Q: How does a binder grip a surface where greasy side chains on exposed strands lie among charges of both signs? That is the problem at this site on an acyl-CoA dehydrogenase from Enterobacterales.

The target sequence, possibly a single domain, is: MKLLTVLPLMILCFSAKASDFKKINGIISLYQSKNQTTFSINSSLGTTSGVCEIGGELTLIDARKGQRNRWVYSDQSSMCVVLISELDNGAMQVISKDCDKYCGVTSIGSINGTYNK

The starting nanobody is: EVQLVESGGGVVQPGGSLRLSCAASGFTFNILMLYWYRQAAGIERELIAAINLKGSTTYVDSVKGRFTISRDNSENTMYLQMNSLRAEDTGLYYCATRAIIGDDEIERYWGQGTLVTVSS

Computed backbone of the complex, before any changes:
Amino acid sequence: MKLLTVLPLMILCFSAKASDFKKINGIISLYQSKNQTTFSINSSLGTTSGVCEIGGELTLIDARKGQRNRWVYSDQSSMCVVLISELDNGAMQVISKDCDKYCGVTSIGSINGTYNK
Amino acid sequence: EVQLVESGGGVVQPGGSLRLSCAASGFTFNILMLYWYRQAAGIERELIAAINLKGSTTYVDSVKGRFTISRDNSENTMYLQMNSLRAEDTGLYYCATRAIIGDDEIERYWGQGTLVTVSS
């Protein structure tokens, strides 16, 4: 007599921890998992401007004095670079260069700045 | 002083090969990206290959399978191996970097260029 055991389908739910940081007219979200950190930024220069939208995989680099962590995003198809520094106070400082293709003309520059919890 | 110096350009027949080198000096190892660009006469520079900190590479479609970018961090040198060269590959080839200097300043540096001529 064969006992049919129906094993429940184990749904492996891989949750990434998301952390949001904000400035005036901008948000950065960091998504951290075991082997990967990714980000997304949505920013503007005001209610009538276009938006910047950028995100991707971050590479951890050595932090400087006054920083907890530092990451770089490098666009493989352009010279676009985003540097994200987690400061000792927990804020995220964001610097970008040559990333205008991710922005409406009226929102260029809005990615940059300090984002707070 | 930060410098990028290209070498290895020259005249080659279609189907031939060249290896370009880019020597970097005056850097600490804060180089984020390494690039090869080319410029044909009367045209803006075009990105053709890039390599990031992790060694991941990207190529434009016109050079995929023919060109290979690589870097040798022990000698501060980047390479472009160019195989199966075509007349449309003729142009001035530049290496470029994106680097961190000082207090989180992200800067771009260009070499002077090396000429590649593919002619029958």
């Amino acid at each position: 007599m064969k006992l049919l055991t129906v094993l429940p389908l184990m749904i492996l739910c891989f949750s990434a921890k998301a952390s949001d940081f904000k400035k005036i007219n901008g948000i950065i979200s960091l998504y951290q998992s075991k082997n990967q950190t990714t980000f997304s930024i949505n920013s503007s220069l005001g209610t009538t401007s276009g938006v910047c939208e950028i995100g991707g995989e971050l590479t951890l680099i050595d932090a400087r004095k006054g920083q907890r962590n530092r990451w770089v995003y490098s666009d493989q198809s352009s010279m676009c670079v985003v540097l994200i520094s987690e400061l000792d106070n927990g804020a995220m400082q964001v610097i970008s260069k040559d990333c205008d293709k991710y922005c409406g003309v009226t929102s260029i520059g809005s990615i940059n700045g300090t984002y707070n919890k | 002083e930060v410098q990028l110096v290209e070498s290895g350009g020259g005249v080659v027949q279609p189907g031939g090969s060249l290896r370009l080198s880019c020597a970097a000096s005056g850097f600490t190892f804060n180089i984020l990206m390494l690039y090869w660009y080319r410029q044909a006469a009367g045209i803006e520079r075009e990105l053709i290959a890039a390599i990031n900190l992790k060694g991941s590479t990207t190529y434009v479609d016109s050079v995929k399978g023919r060109f290979t970018i690589s870097r040798d961090n022990s000698e501060n040198t980047m390479y472009l191996q160019m195989n199966s060269l075509r007349a449309e590959d003729t142009g001035l080839y530049y290496c470029a970097t994106r680097a961190i200097i000082g207090d989180d300043e992200i800067e771009r540096y260009w070499g002077q260029g090396t000429l590649v001529t593919v002619s029958s």

What holds them together?

A: Every structure and outcome here is computed, and none has experimental confirmation. Numbering runs sequentially along each chain, with no antibody scheme. The binder's CDR3 covers target Val81 and Leu83 and pairs with nearby charges, while binder Tyr35, Tyr37 and Trp110 gather around target Met79. CDR2 reaches target Glu57 and Gln76. Each round makes swaps in the incumbent, the best design so far.

Q: Does the M33K/K54H variant show enhanced affinity over the starting design?

A: No, predicted affinity is greatly diminished. In the incumbent, CDR1 Met33 rests on target Ser74, and CDR2 Lys54 forms a salt bridge with target Glu57 while touching Thr59. The variant cannot be placed reliably. Burying a new charge or weakening the salt bridge could each be responsible.

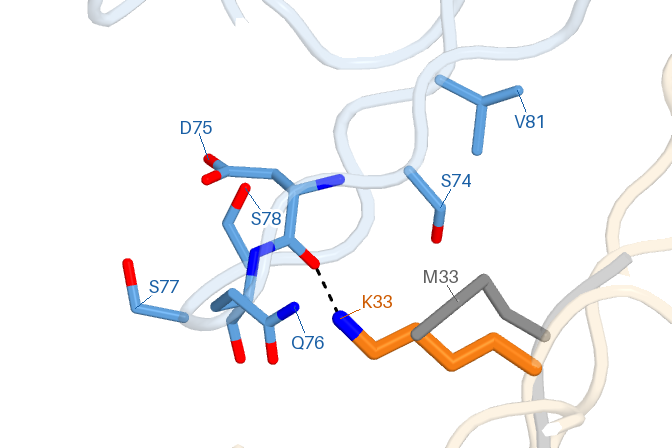
M33K is shown with the old side chain gray, the new one orange, and target residues, including Ser74 and Gln76, blue. Each close-up shows one of several predicted models, with close polar atoms joined by dashes; some don't hold up in repeat predictions, and the text doesn't count them.

Q: What is the expected effect of I100H on binding?

A: It is expected to diminish binding. Ile100 in CDR3 lies against target Leu83, and the histidine variant has no dependable pose. A polar ring is probably a poor substitute for an aliphatic group beside leucine.

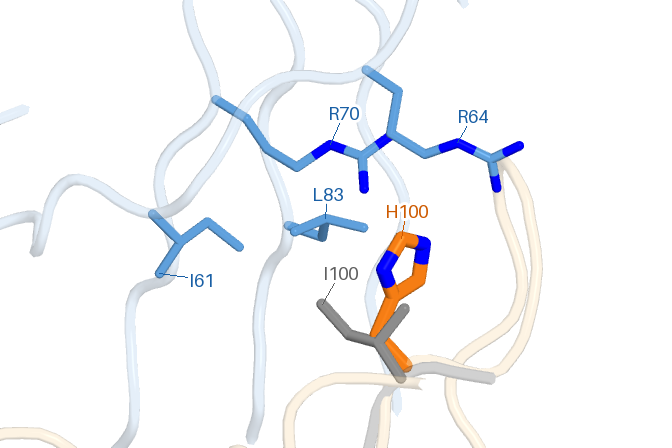
I100H is shown near target Ile61, Arg64, Arg70 and Leu83.

Q: Is the R98G variant worse at binding than the incumbent?

A: Yes, it is predicted to be worse. Binder Arg98, in CDR3, hydrogen-bonds to the backbone of target Met79, leans on Val81 and pairs with target Asp98. Glycine holds none of these. Binder Ala99 and Ile101 pick up hydrophobic contacts, while Lys54 and Asp104 lose some packing. Removing the whole side chain may leave a gap and loosen the loop.

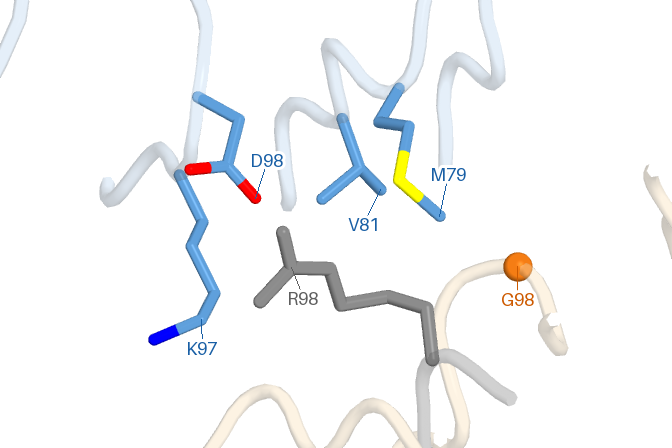
R98G is shown with target Met79, Val81, Lys97 and Asp98.

Q: Is D103S/D104Q/I106R likely to strengthen binding?

A: No, it is predicted to weaken it greatly. Both CDR3 aspartates pair with target Arg64, and binder Asp104 also engages target Arg70, Gln67 and Leu83. Binder Ile106 covers target Val81, Leu83 and Lys97. No trustworthy pose emerges, but removing acids and adding a cation plausibly suits this basic, partly greasy patch badly.

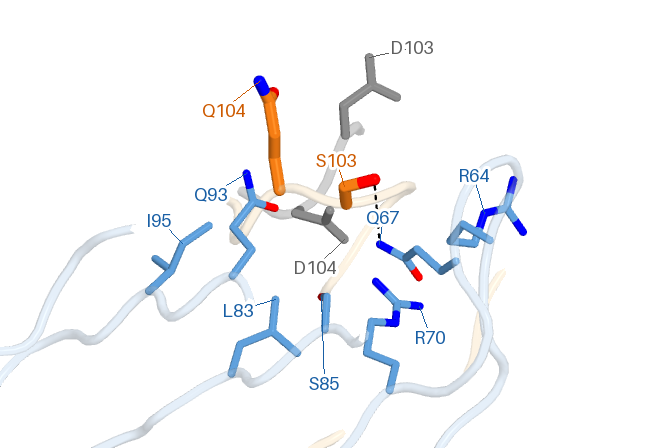
D104Q and D103S are shown near target Arg64, Gln67 and Arg70.

Q: Would M33R/T58D/I100L outcompete the incumbent for the target?

A: No, it is predicted to lose by a wide margin, so the starting design stays. The swaps touch every CDR: binder Met33 meets target Ser74, Thr58 meets target Gln76, and Ile100 meets target Leu83. The variant's placement is uncertain, and no single swap can be blamed.

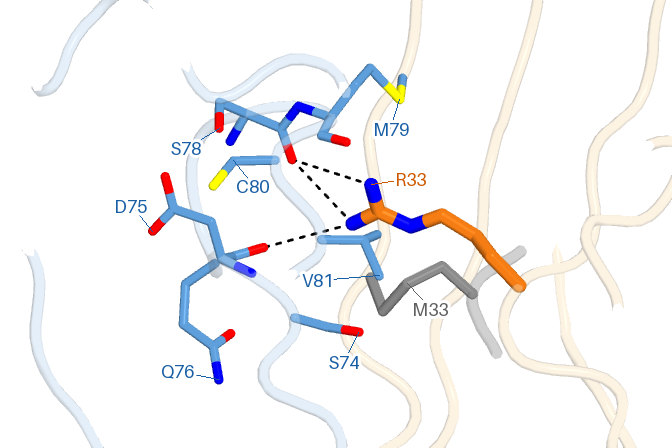
M33R is shown near target Ser74, Gln76 and Val81.

Q: Does N52D/D103G show enhanced affinity over the incumbent?

A: Yes, predicted affinity is enhanced, and both swaps carry forward. In CDR2, Asn52 only grazes target Gln76, whereas Asp52 hydrogen-bonds to it. In CDR3, Gly103 gives up a salt bridge with target Arg64, but its backbone bonds to target Arg70. The carboxylate may be a better acceptor, or glycine may let the loop settle; their shares cannot be separated.

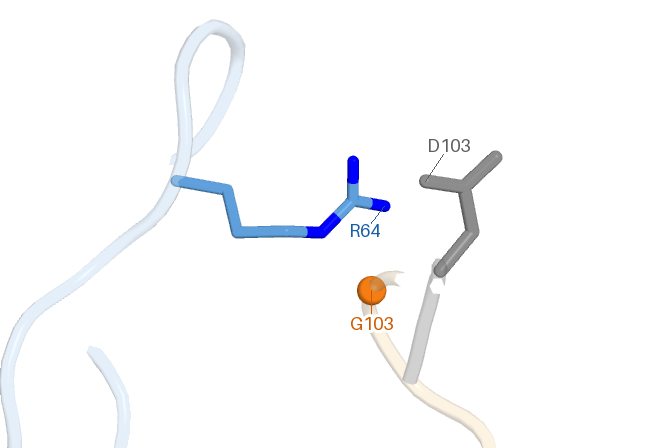
D103G is shown beside target Arg64.

Q: What effect should Y35F/D104H have on binding?

A: It is expected to diminish binding sharply. CDR1 Tyr35, which sits against target Met79, loses its hydroxyl, and binder position 104 loses the acid that joins target Arg64 and Arg70. The lost charge is a reasonable suspect, though the variant yields no reliable structure to check.

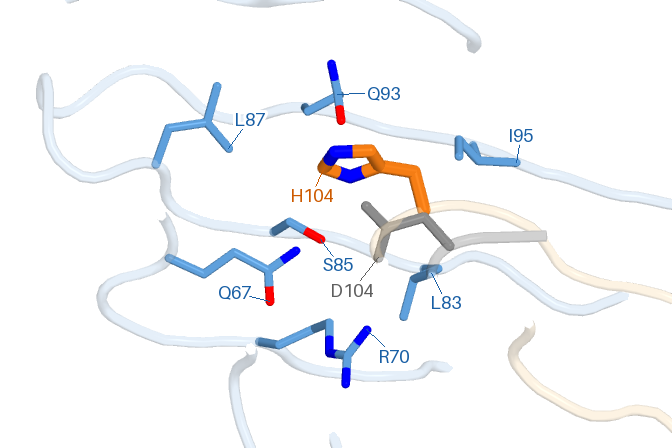
D104H is shown near target Gln67, Arg70 and Leu83.

Q: Is N30F/D52R/R98E a worse binder than the incumbent?

A: Yes, far worse in the prediction. CDR1 Phe30 gains contact with target Ile61, and binder Arg52 bonds to the backbone of target Asp75 and Ser78. However, binder Glu98 puts a negative charge beside target Asp98, where arginine makes a salt bridge, and no longer covers Val81. Binder Met33, Tyr37 and Ile106 also lose contacts. Repulsion and disturbed packing may outweigh the gains.

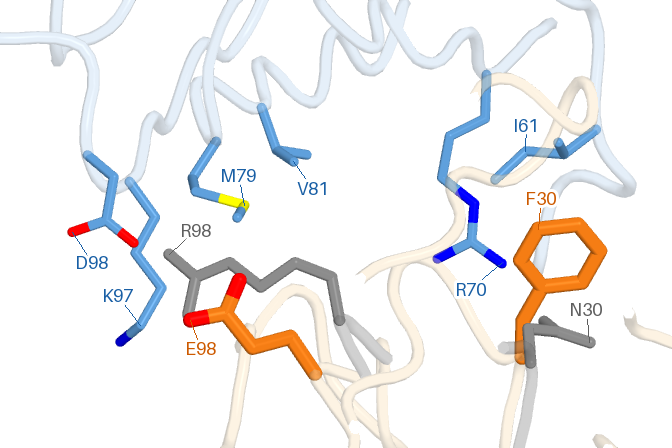
R98E and N30F are shown with target Ile61, Arg70, Val81 and Asp98.

Q: Is N30I/L32V/R98V likely to strengthen binding?

A: Yes, the predicted gain is large, and this becomes the incumbent. In CDR1, Val32 settles onto target Val72 and Val81, which leucine only brushes, while Ile30 stays marginal. Binder Val98 keeps the contact with target Val81 without the salt bridge. Elsewhere, binder Glu107 pairs with target Lys97, and Ile106 reaches target Ser96. Compact branched side chains may fit these strands more closely, but the credit belongs to the set.

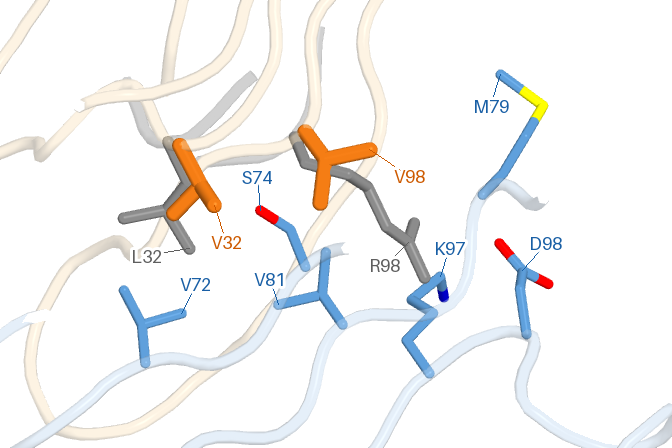
R98V and L32V are shown with target Val72, Met79, Val81 and Asp98.

Q: Would M33I outcompete the incumbent?

A: Yes, it is predicted to, and the swap is kept. Like methionine, binder Ile33 touches target Ser74, and it adds contact with Gln76. A stiffer, branched, uncharged side chain seems to fill this spot better.

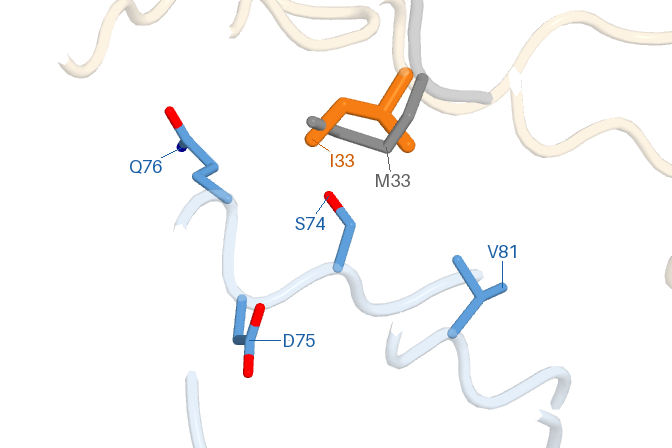
M33I is shown with target Ser74, Asp75, Gln76 and Val81.

Q: Should K54R/G102E/R108D be considered a gain-of-binding variant?

A: No, predicted binding is about the same, so the incumbent stays. Binder Arg54 preserves the salt bridge to target Glu57, and CDR3 position 102 has no lasting contact either way. Further along CDR3, Asp108 sits near the like charge of target Asp98 but pairs with target Lys97, which binder Glu107 releases. These exchanges may roughly cancel.

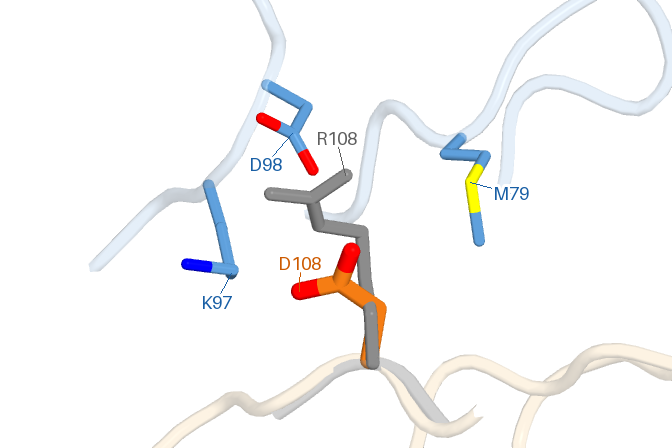
R108D is shown with target Met79, Lys97 and Asp98.

Q: Does K54R alone enhance affinity?

A: No, modelled affinity is comparable, and the swap is not kept. Binder Arg54 pairs with target Glu57 as lysine does, and hydrogen-bonds to target Thr59 where lysine simply touches it. Either cation appears to serve.

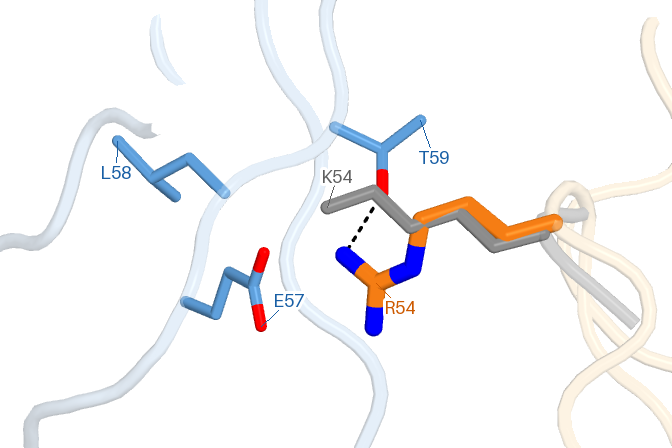
K54R is shown with target Glu57, Leu58 and Thr59.

Q: What is the expected effect of D52L/D104H?

A: It is expected to diminish binding. Binder Leu52 touches target Gln76 but cannot keep the hydrogen bond. Binder His104 leaves target Arg64, Arg70 and Gln67 for Gln93, Val94 and Ile95, and binder Tyr35 loses its hold on target Ser78. New backbone bonds from binder Gly102 and Gly103 apparently fail to repay those polar losses.

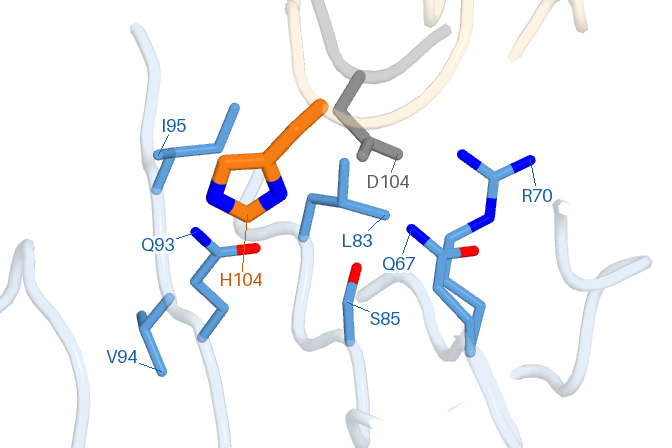
D104H is shown with target Arg70, Gln93, Val94 and Ile95.

Q: Is S56N/I100V/D104P worse at binding than the incumbent?

A: Yes, it is predicted to be much worse. CDR2 Asn56 loses serine's hydrogen bond to target Gln76. The shorter binder Val100 retains target Leu83 but not Val72. Binder Pro104 merely skims target Ile95, giving up the arginine salt bridges, and may also constrain the loop. Any of these could contribute.

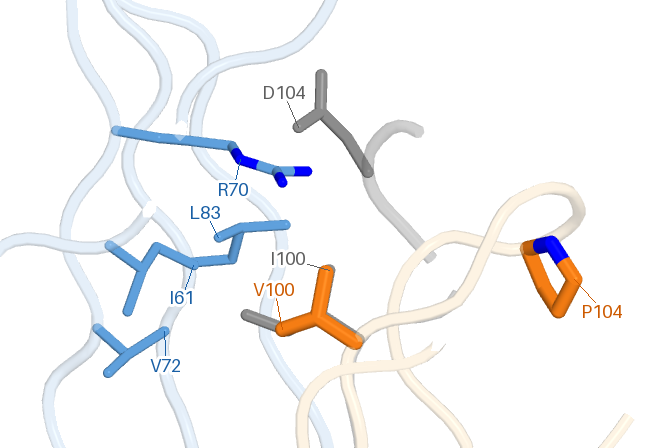
D104P and I100V are shown near target Arg70, Val72 and Leu83, with the old binder laid onto the new pose.

Q: Is I30L/Y35R/R108H likely to strengthen binding?

A: No, a large loss is predicted. In the incumbent, Ile30 now rests on target Ile61, Tyr35 bonds to the backbone of target Ser78 and flanks Met79, and Arg108 meets target Met79 and Asp98. The variant has no credible pose. Trading an aromatic ring for a charge beside methionine could be costly, but that swap is not isolated.

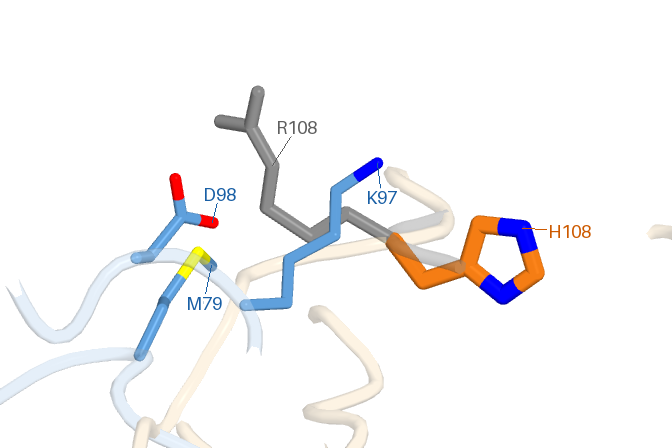
R108H is shown near target Met79, Lys97 and Asp98, with the variant laid onto the earlier design's pose.

Q: Would R108D alone outcompete the incumbent?

A: Plausibly not; they are predicted to be evenly matched, and arginine stays. Binder Asp108 still touches target Met79 and adds Lys97, but faces a like charge at target Asp98. Binder Glu107 loses its salt bridge, and Ile100 its contact with target Val72. The contacts do not explain why this costs so little.

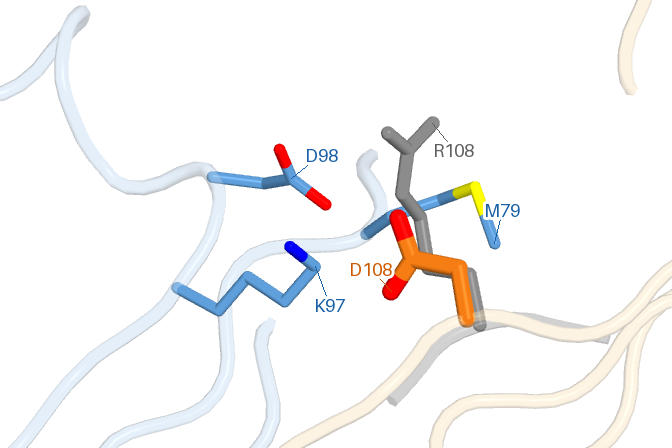
R108D is shown beside target Met79, Lys97 and Asp98.

Q: Should I101L count as a gain-of-binding variant?

A: No, it is computed to be neutral and is not adopted. Neither side chain at this CDR3 position stays in contact with the target, so the change in branching probably has little to act on.

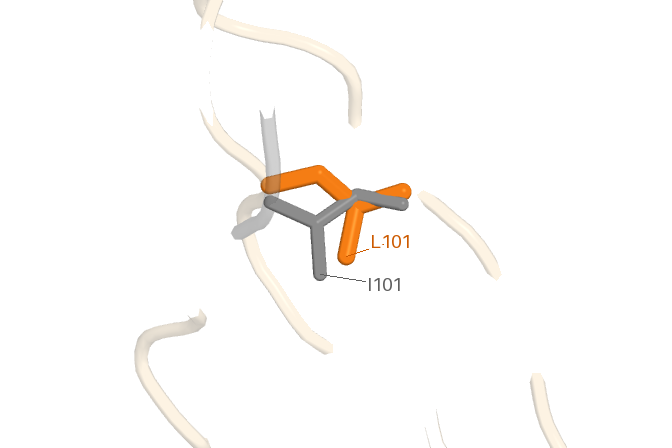
I101L is shown with no target residue close enough to draw.

Q: Does I30S/D52N/G102E show enhanced affinity over the incumbent?

A: No, predicted affinity is diminished. Binder Ser30 loses the contact with target Ile61, Asn52 still hydrogen-bonds to target Gln76, and Glu102 finds no regular partner. Binder Ile106 also slips off target Leu83. Lost hydrophobic contact is a plausible cause, though the altered charges may matter too.

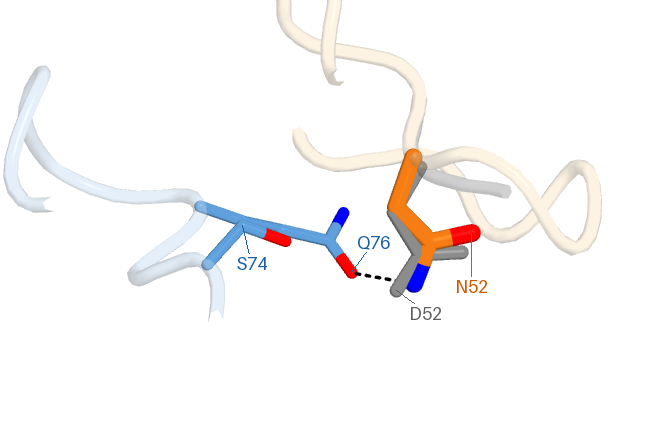
D52N is shown with target Ser74 and Gln76.

Q: Which design is best overall?

A: The one carrying N30I/L32V/M33I/N52D/R98V/D103G, which has a confidently modelled interface and is predicted to bind far better than the start.

Its sequence is: EVQLVESGGGVVQPGGSLRLSCAASGFTFIIVILYWYRQAAGIERELIAAIDLKGSTTYVDSVKGRFTISRDNSENTMYLQMNSLRAEDTGLYYCATVAIIGGDEIERYWGQGTLVTVSS

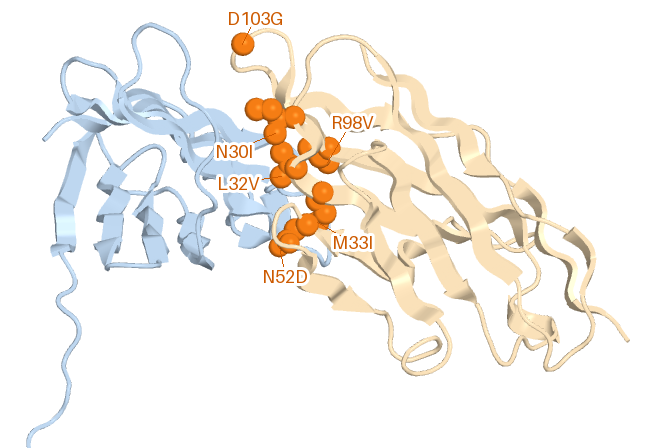
The whole final complex is shown with the target pale blue, the binder pale orange, and side chains that differ from the start as orange spheres.

Q: What does this target want from a binder?

A: The predictions favor branched hydrophobic side chains over the strands: binder Val32, Val98, Ile100 and Ile106 across target Val72, Val81 and Leu83, with Ile30 by target Ile61. Binder Ile33, against target Ser74 and Gln76, is the one gain traced to a single swap.

Around that core, they favor keeping binder Tyr35, Tyr37 and Trp110 at target Met79, and hydrogen-bonding groups at binder 52, 56 and 58 for target Gln76. They also favor a cation at binder 54 for target Glu57, and Gly103 followed by Asp104 facing the target's arginines. Every variant replacing Asp104 fares worse, although each carries other swaps too.

They disfavor histidine at binder 100 and glycine at 98. On the weaker evidence of combined swaps, they also disfavor cations at 33, 35 or 106 and an acid at 98. Binder positions 101 and 108 tolerate the swaps tried, so a modelled salt bridge, such as that of Arg108, is not always one the design needs.